The target is a hydrocarbon binding protein from Clostridia that contains a V4R domain; the sequence used here may be one domain of the full protein. Its binding site lay mostly on helices and offered aromatic and aliphatic side chains, with a few polar and charged ones among them.

Target sequence: MSNTNSIKLQRNWKNMILISHGFFHCWRQTVEETIGQQEAKKLVQRFWELVGQGTAEAYLKKNRDPDSVEDVVQAFARASEVMGETVRVEKDGEAVLLVHDACPWIDSYRDYGSPGQCQLGCDRWFGAAVEGISPRLRVETTACQAAGDQTCARRFTFIS

The starting design was an 82-residue minibinder that met this site with its second and third helices.

Starting sequence: MNEKVIKIEKKLQKKKKKYIKKAKKSKDKVEQIDILNRGFLEIEKEFSENLEDSTDDEELELMKVFIKIMKKFLKEQKKVLK

Predicted starting complex, target first:
């Protein structure tokens, strides 16, 4: 009974992720129809900025270590995994890499008629989340699947 | 439907109504979209926060409630922006 319920909840959560992508794209397409594609890009960035700010607020509430680049990136990795993204965390000297080996955003943007446009929102999310967590924290996108790379990759560092 | 889920549904309905009402007061499309953007995210945040505190049985009910309310919100958003 509990194992069967656990399997059912996992399938329902996977479906919930797909439905949530549909909700976002319905919102995005409505905005594009209302104000045009170029202006809509700014509002998509604003959408993900707000999400990133909320992520930073939630991180800080959980008694985390914002002075640890690795702790921050592990929290981003966990949030990504919950949303069905396949990620890994790697150290690169003092920097930490978050690498997306698979991301459902590539698929949903294609399926909803705007292939290859996911980086716009994703970069705003990481930027806003990092800024909200620590003024010393920096993020740089070093690979992007939408631009033709094998993965999406982000490099996180502290400045002195 | 369990009493906790009923209370959460009422909260989600209130958020939907609040942001739709606010958006209707504005005549500027960009401002309306920003208000609706915040409404979308507030509904998701309320759902996500309550999902963390839920039993397995409550989670399924909450997901159904969230889907229902978000579909209505997006439908009403289209009317506001027309």
């Amino acid at each position: 009974m509990s194992n069967t319920n656990s399997i059912k909840l996992q399938r329902n959560w996977k479906n919930m992720i797909l439905i949530s992508h549909g909700f976002f794209h319905c919102w995005r397409q409505t905005v594009e129809e209302t104000i045009g594609q170029q202006e809509a890009k700014k509002l998509v960035q604003r959408f993900w900025e707000l999400v990133g700010q909320g992520t930073a607020e939630a991180y800080l509430k959980k008694n985390r270590d914002p002075d640890s680049v690795e702790d921050v990136v592990q929290a981003f990795a966990r949030a990504s995994e919950v949303m069905g993204e396949t990620v890994r965390v790697e150290k690169d000297g003092e920097a930490v890499l978050l690498v997306h080996d698979a991301c459902p955003w590539i698929d949903s943007y294609r399926d909803y008629g705007s292939p290859g446009q996911c980086q716009l929102g994703c970069d705003r999310w990481f930027g806003a989340a990092v800024e909200g967590i620590s003024p010393r924290l920096r993020v740089e996108t070093t690979a992007c699947q939408a631009a033709g790379d094998q993965t999406c990759a982000r490099r996180f560092t502290f400045i002195s | 439907m369990n009493e906790k889920v009923i209370k959460i549904e009422k909260k989600l309905q209130k958020k939907k109504k609040k942001y739709i009402k606010k958006a209707k007061k504005s005549k500027d499309k960009v401002e309306q979209i920003d208000i609706l953007n915040r409404g979308f995210l507030e509904i998701e945040k309320e759902f996500s926060e309550n999902l963390e505190d839920s039993t397995d049985d409550e989670e399924l009910e909450l997901m159904k409630v969230f889907i229902k309310i978000m579909k209505k919100f997006l439908k009403e958003q289209k009317k506001v922006l027309k």

All structures and rankings here came from computer prediction, and none was measured at the bench. Each mutant was built on the baseline, the best design up to that point, and compared with it. Every swap was in the binder.

## Mutant 1: F66T

F66T ranked far lower than the starting design. On the binder's third helix, F66 had rested against target M16 and F23, and with threonine there the complex could not be modelled with confidence. A small, polar side chain probably could not cover the hydrophobic surface that the ring had reached.

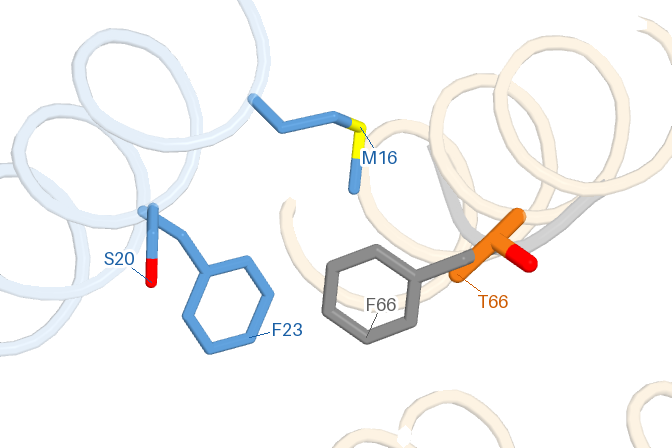
F66T beside target M16, S20 and F23, with the old side chain in gray, the new one in orange and target residues in blue. Dashes in these pictures mark polar contacts in a single prediction; a bond that most other predictions lack is treated as absent in the text.

## Mutant 2: F47P

With F47P, the design ranked lower. The binder's F47, in the second helix, had only grazed target M16, and proline made no lasting contact. So little contact was lost that the likelier cause was the helix itself, since proline lacks the backbone NH needed for helical hydrogen bonding.

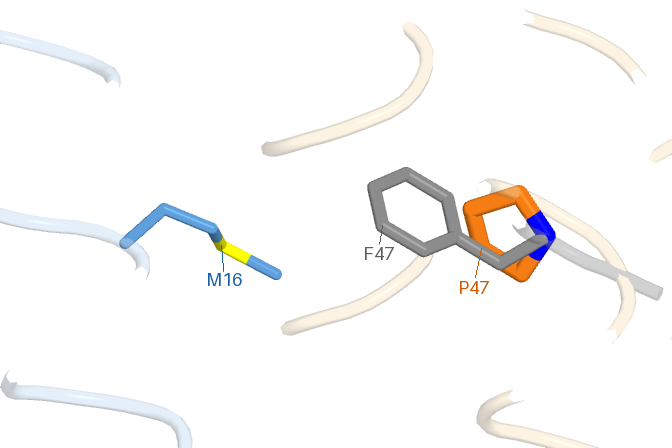
F47P beside target M16.

## Mutant 3: K16L + N50E + L74V

K16L + N50E + L74V fell far below the baseline and gave no reliable complex. Binder K16 and N50, in the first and second helices, had no stable contact with the target, whereas L74 in the third lay against target F23, C26 and W27. Valine is shorter and less suited to helices, which made L74V the natural suspect, though the other swaps could have disturbed the fold.

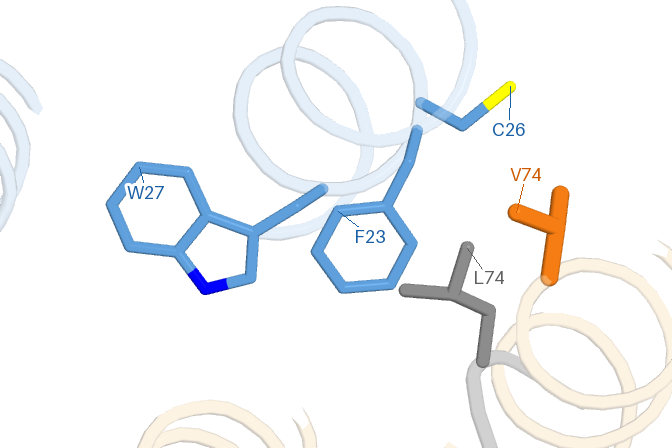
L74V beside target F23, C26 and W27.

## Mutant 4: N37R

N37R ranked far lower, with no dependable binding arrangement. The compact N37 on the binder's second helix had fitted against the rings of target W27 and F47. Arginine may have been too long for that space, and it also brought a positive charge near target R46.

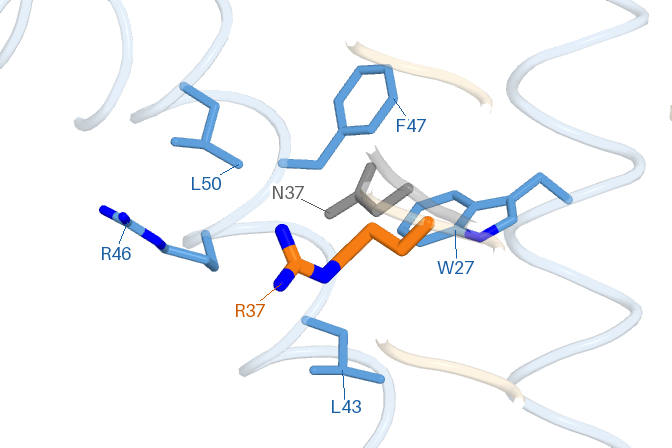
N37R among target W27, L43, R46, F47 and L50.

## Mutant 5: D34P

D34P also dropped far down the ranking. Binder D34, in the second helix, had formed a salt bridge with target R46, and the mutant could not be placed confidently. The swap both removed a charge pair and put proline into a helix, so it did not show that the salt bridge itself was needed.

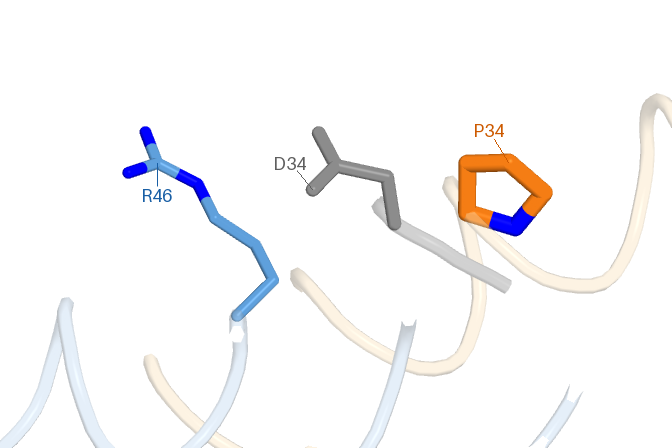
D34P beside target R46.

## Mutant 6: K45A + D56Y + M63F

The ranking was far lower for K45A + D56Y + M63F, and the binder's placement became uncertain. Binder K45 had brushed target E57, while on the third helix D56 had touched target L9 and M63 had lain against target N12 and W13. The new rigid rings may have crowded this end of the site, but no single swap could be blamed.

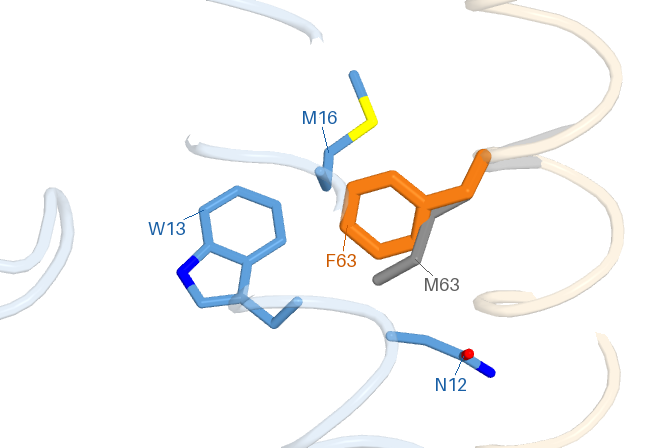
M63F beside target N12, W13 and M16, with the mutant laid onto the earlier design's pose.

## Mutant 7: M63Q

M63Q ranked higher and became the baseline. Where methionine had leaned on target N12 and W13, glutamine hydrogen-bonded to N12 and lay against target M16. Binder F40 also reached target F24 and binder F47 settled against M16, while binder L51 lost target W13. Glutamine has roughly methionine's reach but a polar tip, which plausibly suited a spot bordered by both an amide and a hydrophobic side chain.

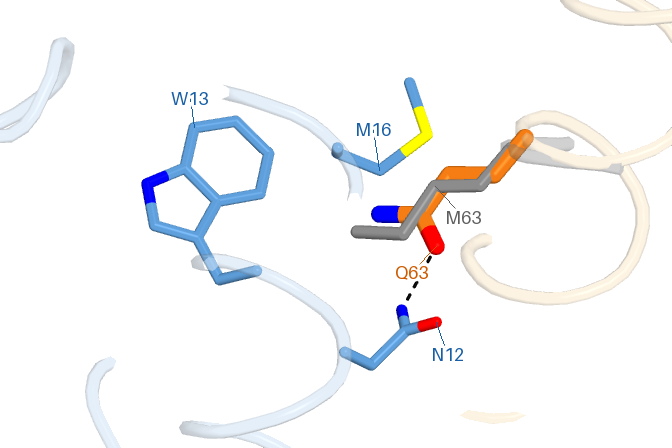
M63Q beside target N12, W13 and M16.

## Mutant 8: N37R

Tried on the baseline carrying Q63, N37R again ranked far lower. Binder N37 had still been sitting against target W27 and F47, and arginine again left no trustworthy complex. The gain on the third helix evidently did not offset a long, charged side chain here.

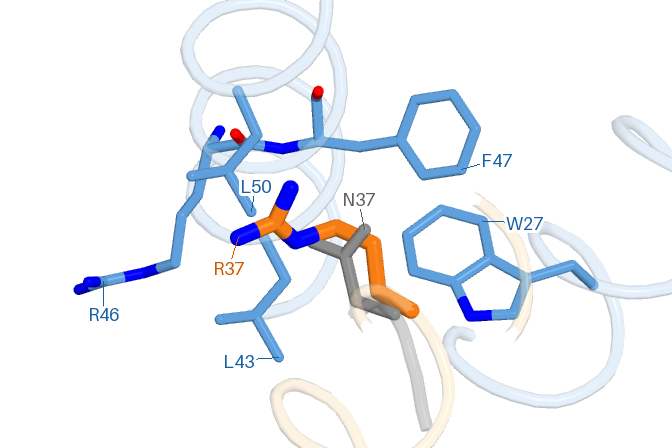
N37R among target W27, L43, R46, F47 and L50, with the mutant laid onto the earlier design's pose.

## Mutant 9: I67E + K71L + L74H

I67E + K71L + L74H landed far lower, without a credible bound structure. These third-helix residues had all touched target F23, with I67 also meeting target M16 and I19, and L74 meeting target C26 and W27. Burying glutamate and histidine against that hydrophobic patch was probably costly, although the separate effects of the swaps were unresolved.

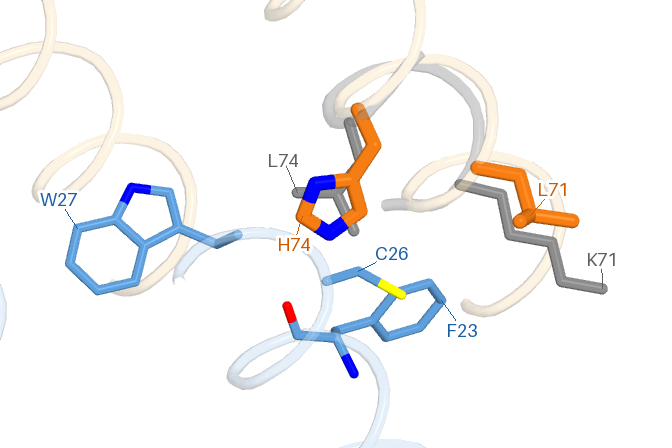
L74H and K71L beside target F23, C26 and W27.

## Mutant 10: Q63T

Q63T ranked far below the baseline. Threonine still touched target N12 and M16, but the hydrogen bond to N12 disappeared. Binder E59 and L60 picked up target L9 and K8, respectively, while binder F40 lost target F24 and W27, and binder K45 came near the like-charged target K61. Methionine had done without that hydrogen bond too, so threonine's short, branched shape may have mattered more, shifting how the helices sat.

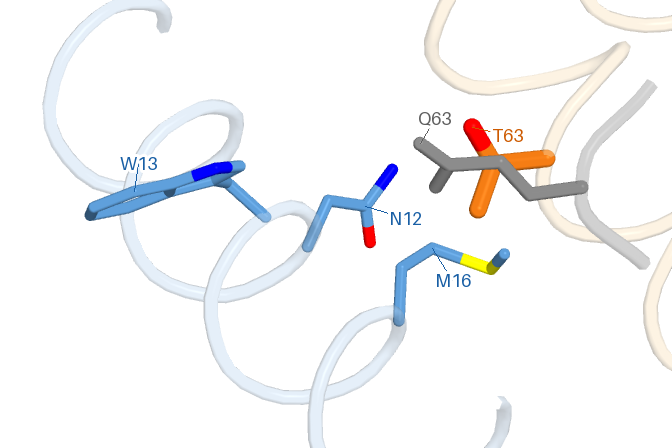
Q63T beside target N12, W13 and M16.

## Mutant 11: F40S

A far lower rank followed F40S. From the binder's second helix, F40 had nestled among target F23, F24, W27 and F47, and serine held none of them. Binder F66 and I67 also lost target F23, and binder K78 lost target T30. New contacts, including a hydrogen bond from binder N37 to target W27, did not compensate. The ring apparently anchored the binder in this aromatic cluster and helped position its neighbours.

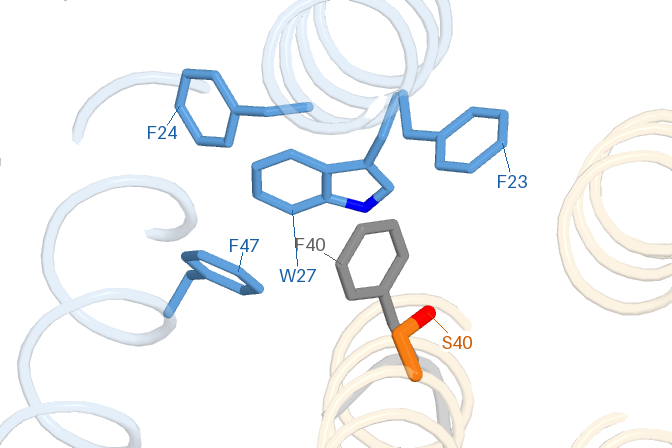
F40S among target F23, F24, W27 and F47.

## Mutant 12: I6K + N37R + Q77M

I6K + N37R + Q77M ranked lower. Binder position 6, in the first helix, made no lasting contact with either residue. R37 this time lay against target W27 and F47, and position 77 on the third helix went from skimming target W27 and T30 to resting on target F23 and C26. Binder I33 moved onto target W27 and away from I35 and L43, while binder F40 traded target F24 for S20. Arginine could thus be accommodated, but seemingly in a shifted, less favorable fit.

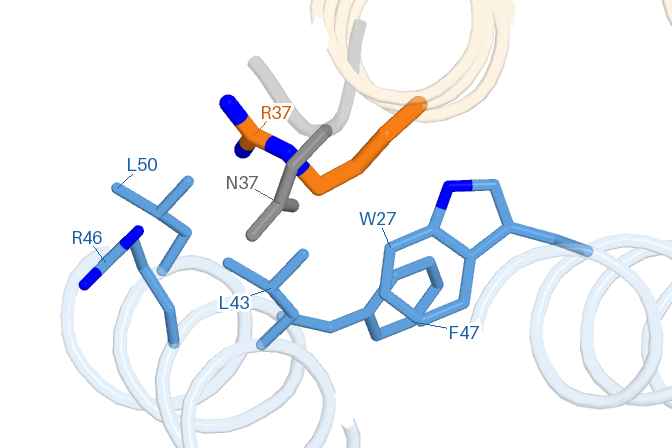
N37R among target W27, L43, R46, F47 and L50.

## Mutant 13: Q77M

On its own, Q77M ranked higher, and it joined Q63 in the baseline. Methionine made full contact with target W27 and T30, which glutamine had only skimmed. Binder L81 gained target T34, although binder F40 lost target F24. A flexible, nonpolar side chain probably suited the tryptophan ring better than an amide did, helping to seat the end of the third helix.

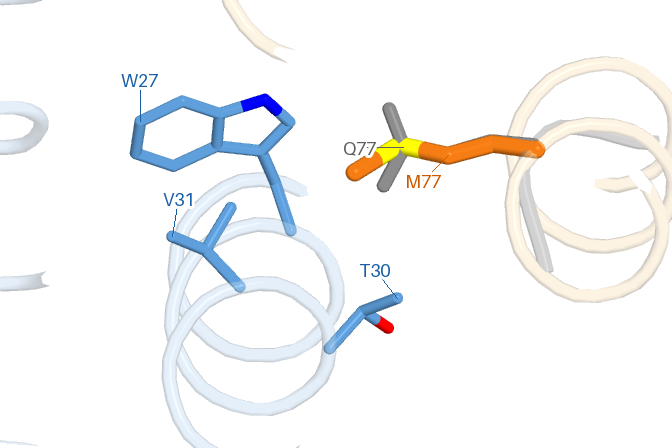
Q77M beside target W27, T30 and V31.

## Mutant 14: L60Y + M70F + K71D

L60Y + M70F + K71D came out far lower and produced no convincing complex. On the third helix, binder L60 had touched target N12, and M70 and K71 had both lain against target F23. The rings may have been too bulky, and aspartate lacks the long hydrocarbon stem that lysine can lay against a ring. Any of these swaps could have contributed.

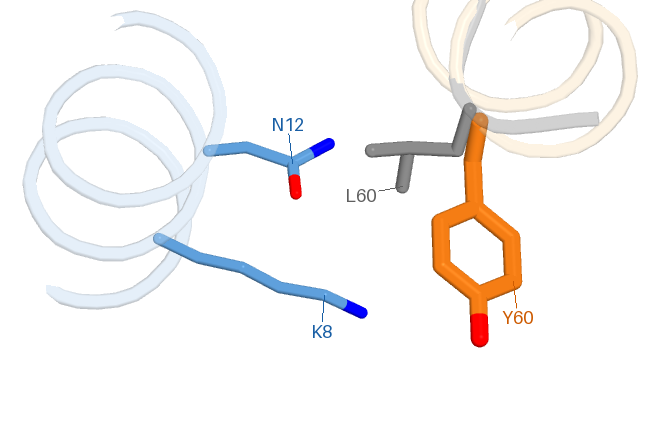
L60Y beside target K8 and N12, with the mutant laid onto the earlier design's pose.

## Mutant 15: I33L

I33L ranked lower than the baseline. At this second-helix position, leucine touched the same target residues as isoleucine: V31, T34, I35 and L43. The only contact lost was between binder L81 and target T34. The contacts explained little here, though isoleucine's branching may have fitted the hollow more closely.

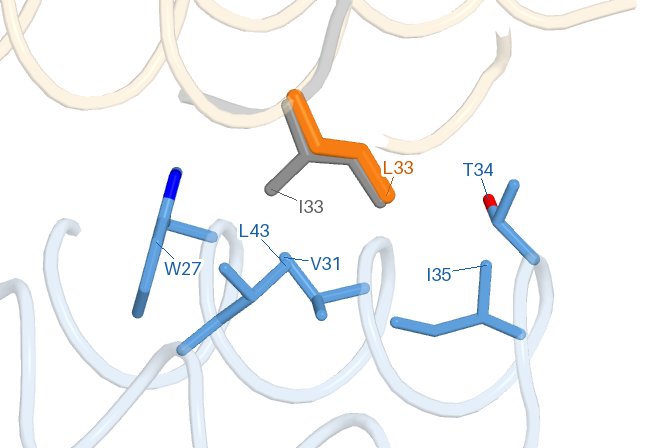
I33L among target W27, V31, T34, I35 and L43.

## Mutant 16: L74A

L74A sent the design far lower, and its position on the target became uncertain. Binder L74 had spanned target F23, C26 and W27, beyond the reach of a methyl group. Because alanine favors helices, lost hydrophobic packing was the likelier cause, which also fitted the earlier mutants containing valine or histidine here.

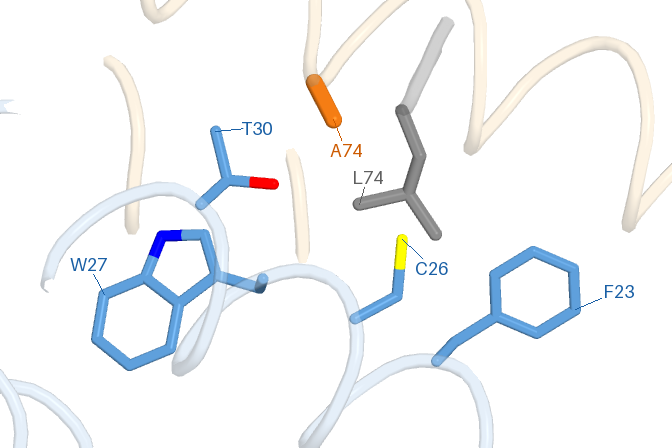
L74A beside target F23, C26, W27 and T30.

## Mutant 17: D34L + E59Q + F66Y

D34L + E59Q + F66Y ranked higher, and the whole set entered the baseline. Binder L34 gave up the salt bridge and only lightly touched target L43 and R46. Q59, on the third helix, met target L9, where glutamate had made no stable contact, and Y66 kept phenylalanine's contacts with target M16 and F23. Binder D57 gained a hydrogen bond to target N5 and binder L60 reached target K8, while Q63 lost its hydrogen bond to target N12.

Removing the charge at position 59 may have helped that end of the helix settle, but no swap could be credited individually. Neither the salt bridge nor the Q63 hydrogen bond proved indispensable in this combination.

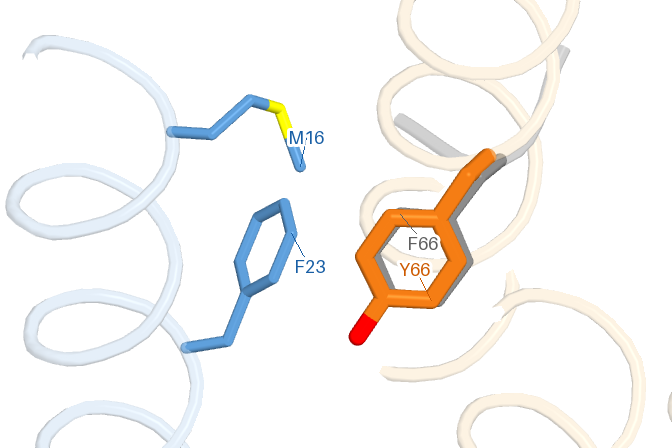
F66Y beside target M16 and F23.

## The final design

The best design carried D34L + E59Q + M63Q + F66Y + Q77M. It ranked far higher than the start, and its interface was predicted with confidence.

Final sequence: MNEKVIKIEKKLQKKKKKYIKKAKKSKDKVEQILILNRGFLEIEKEFSENLEDSTDDEQLELQKVYIKIMKKFLKEMKKVLK

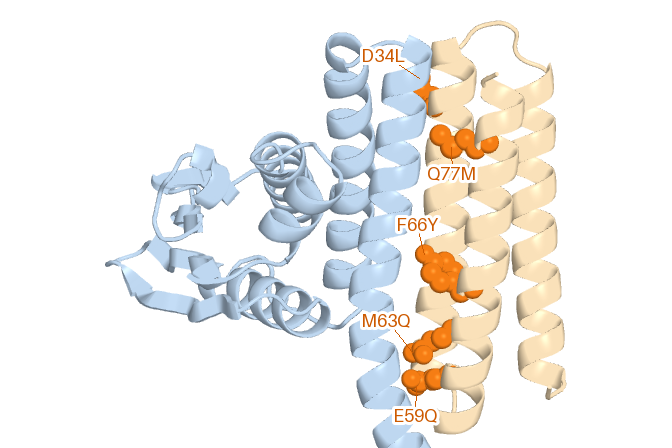
The whole final complex, with the target in pale blue, the binder in pale orange and the side chains that differ from the start as orange spheres.

## What the predictions favor

The predictions favored a binder that covered the target's hydrophobic surface around M16, F23, W27 and F47. Single swaps pointed to large aromatics at binder positions 40 and 66, with tyrosine acceptable at 66, and to a full-sized leucine at 74. Compact asparagine was preferred to arginine at 37, and isoleucine to leucine at 33. Binder L41, I67, M70 and K71 added to this surface but were not tested individually.

Toward the ends of the site, the predictions preferred long, unbranched side chains: glutamine at binder position 63, near target N12 and M16, and methionine at 77, against target W27 and T30. Leucine at 34 and glutamine at 59 were supported only as part of a set. The changes to avoid were proline in the second helix, arginine at 37, and short side chains at 40, 63, 66 or 74. Mutants that added several rings or buried new charges along the third helix also ranked poorly.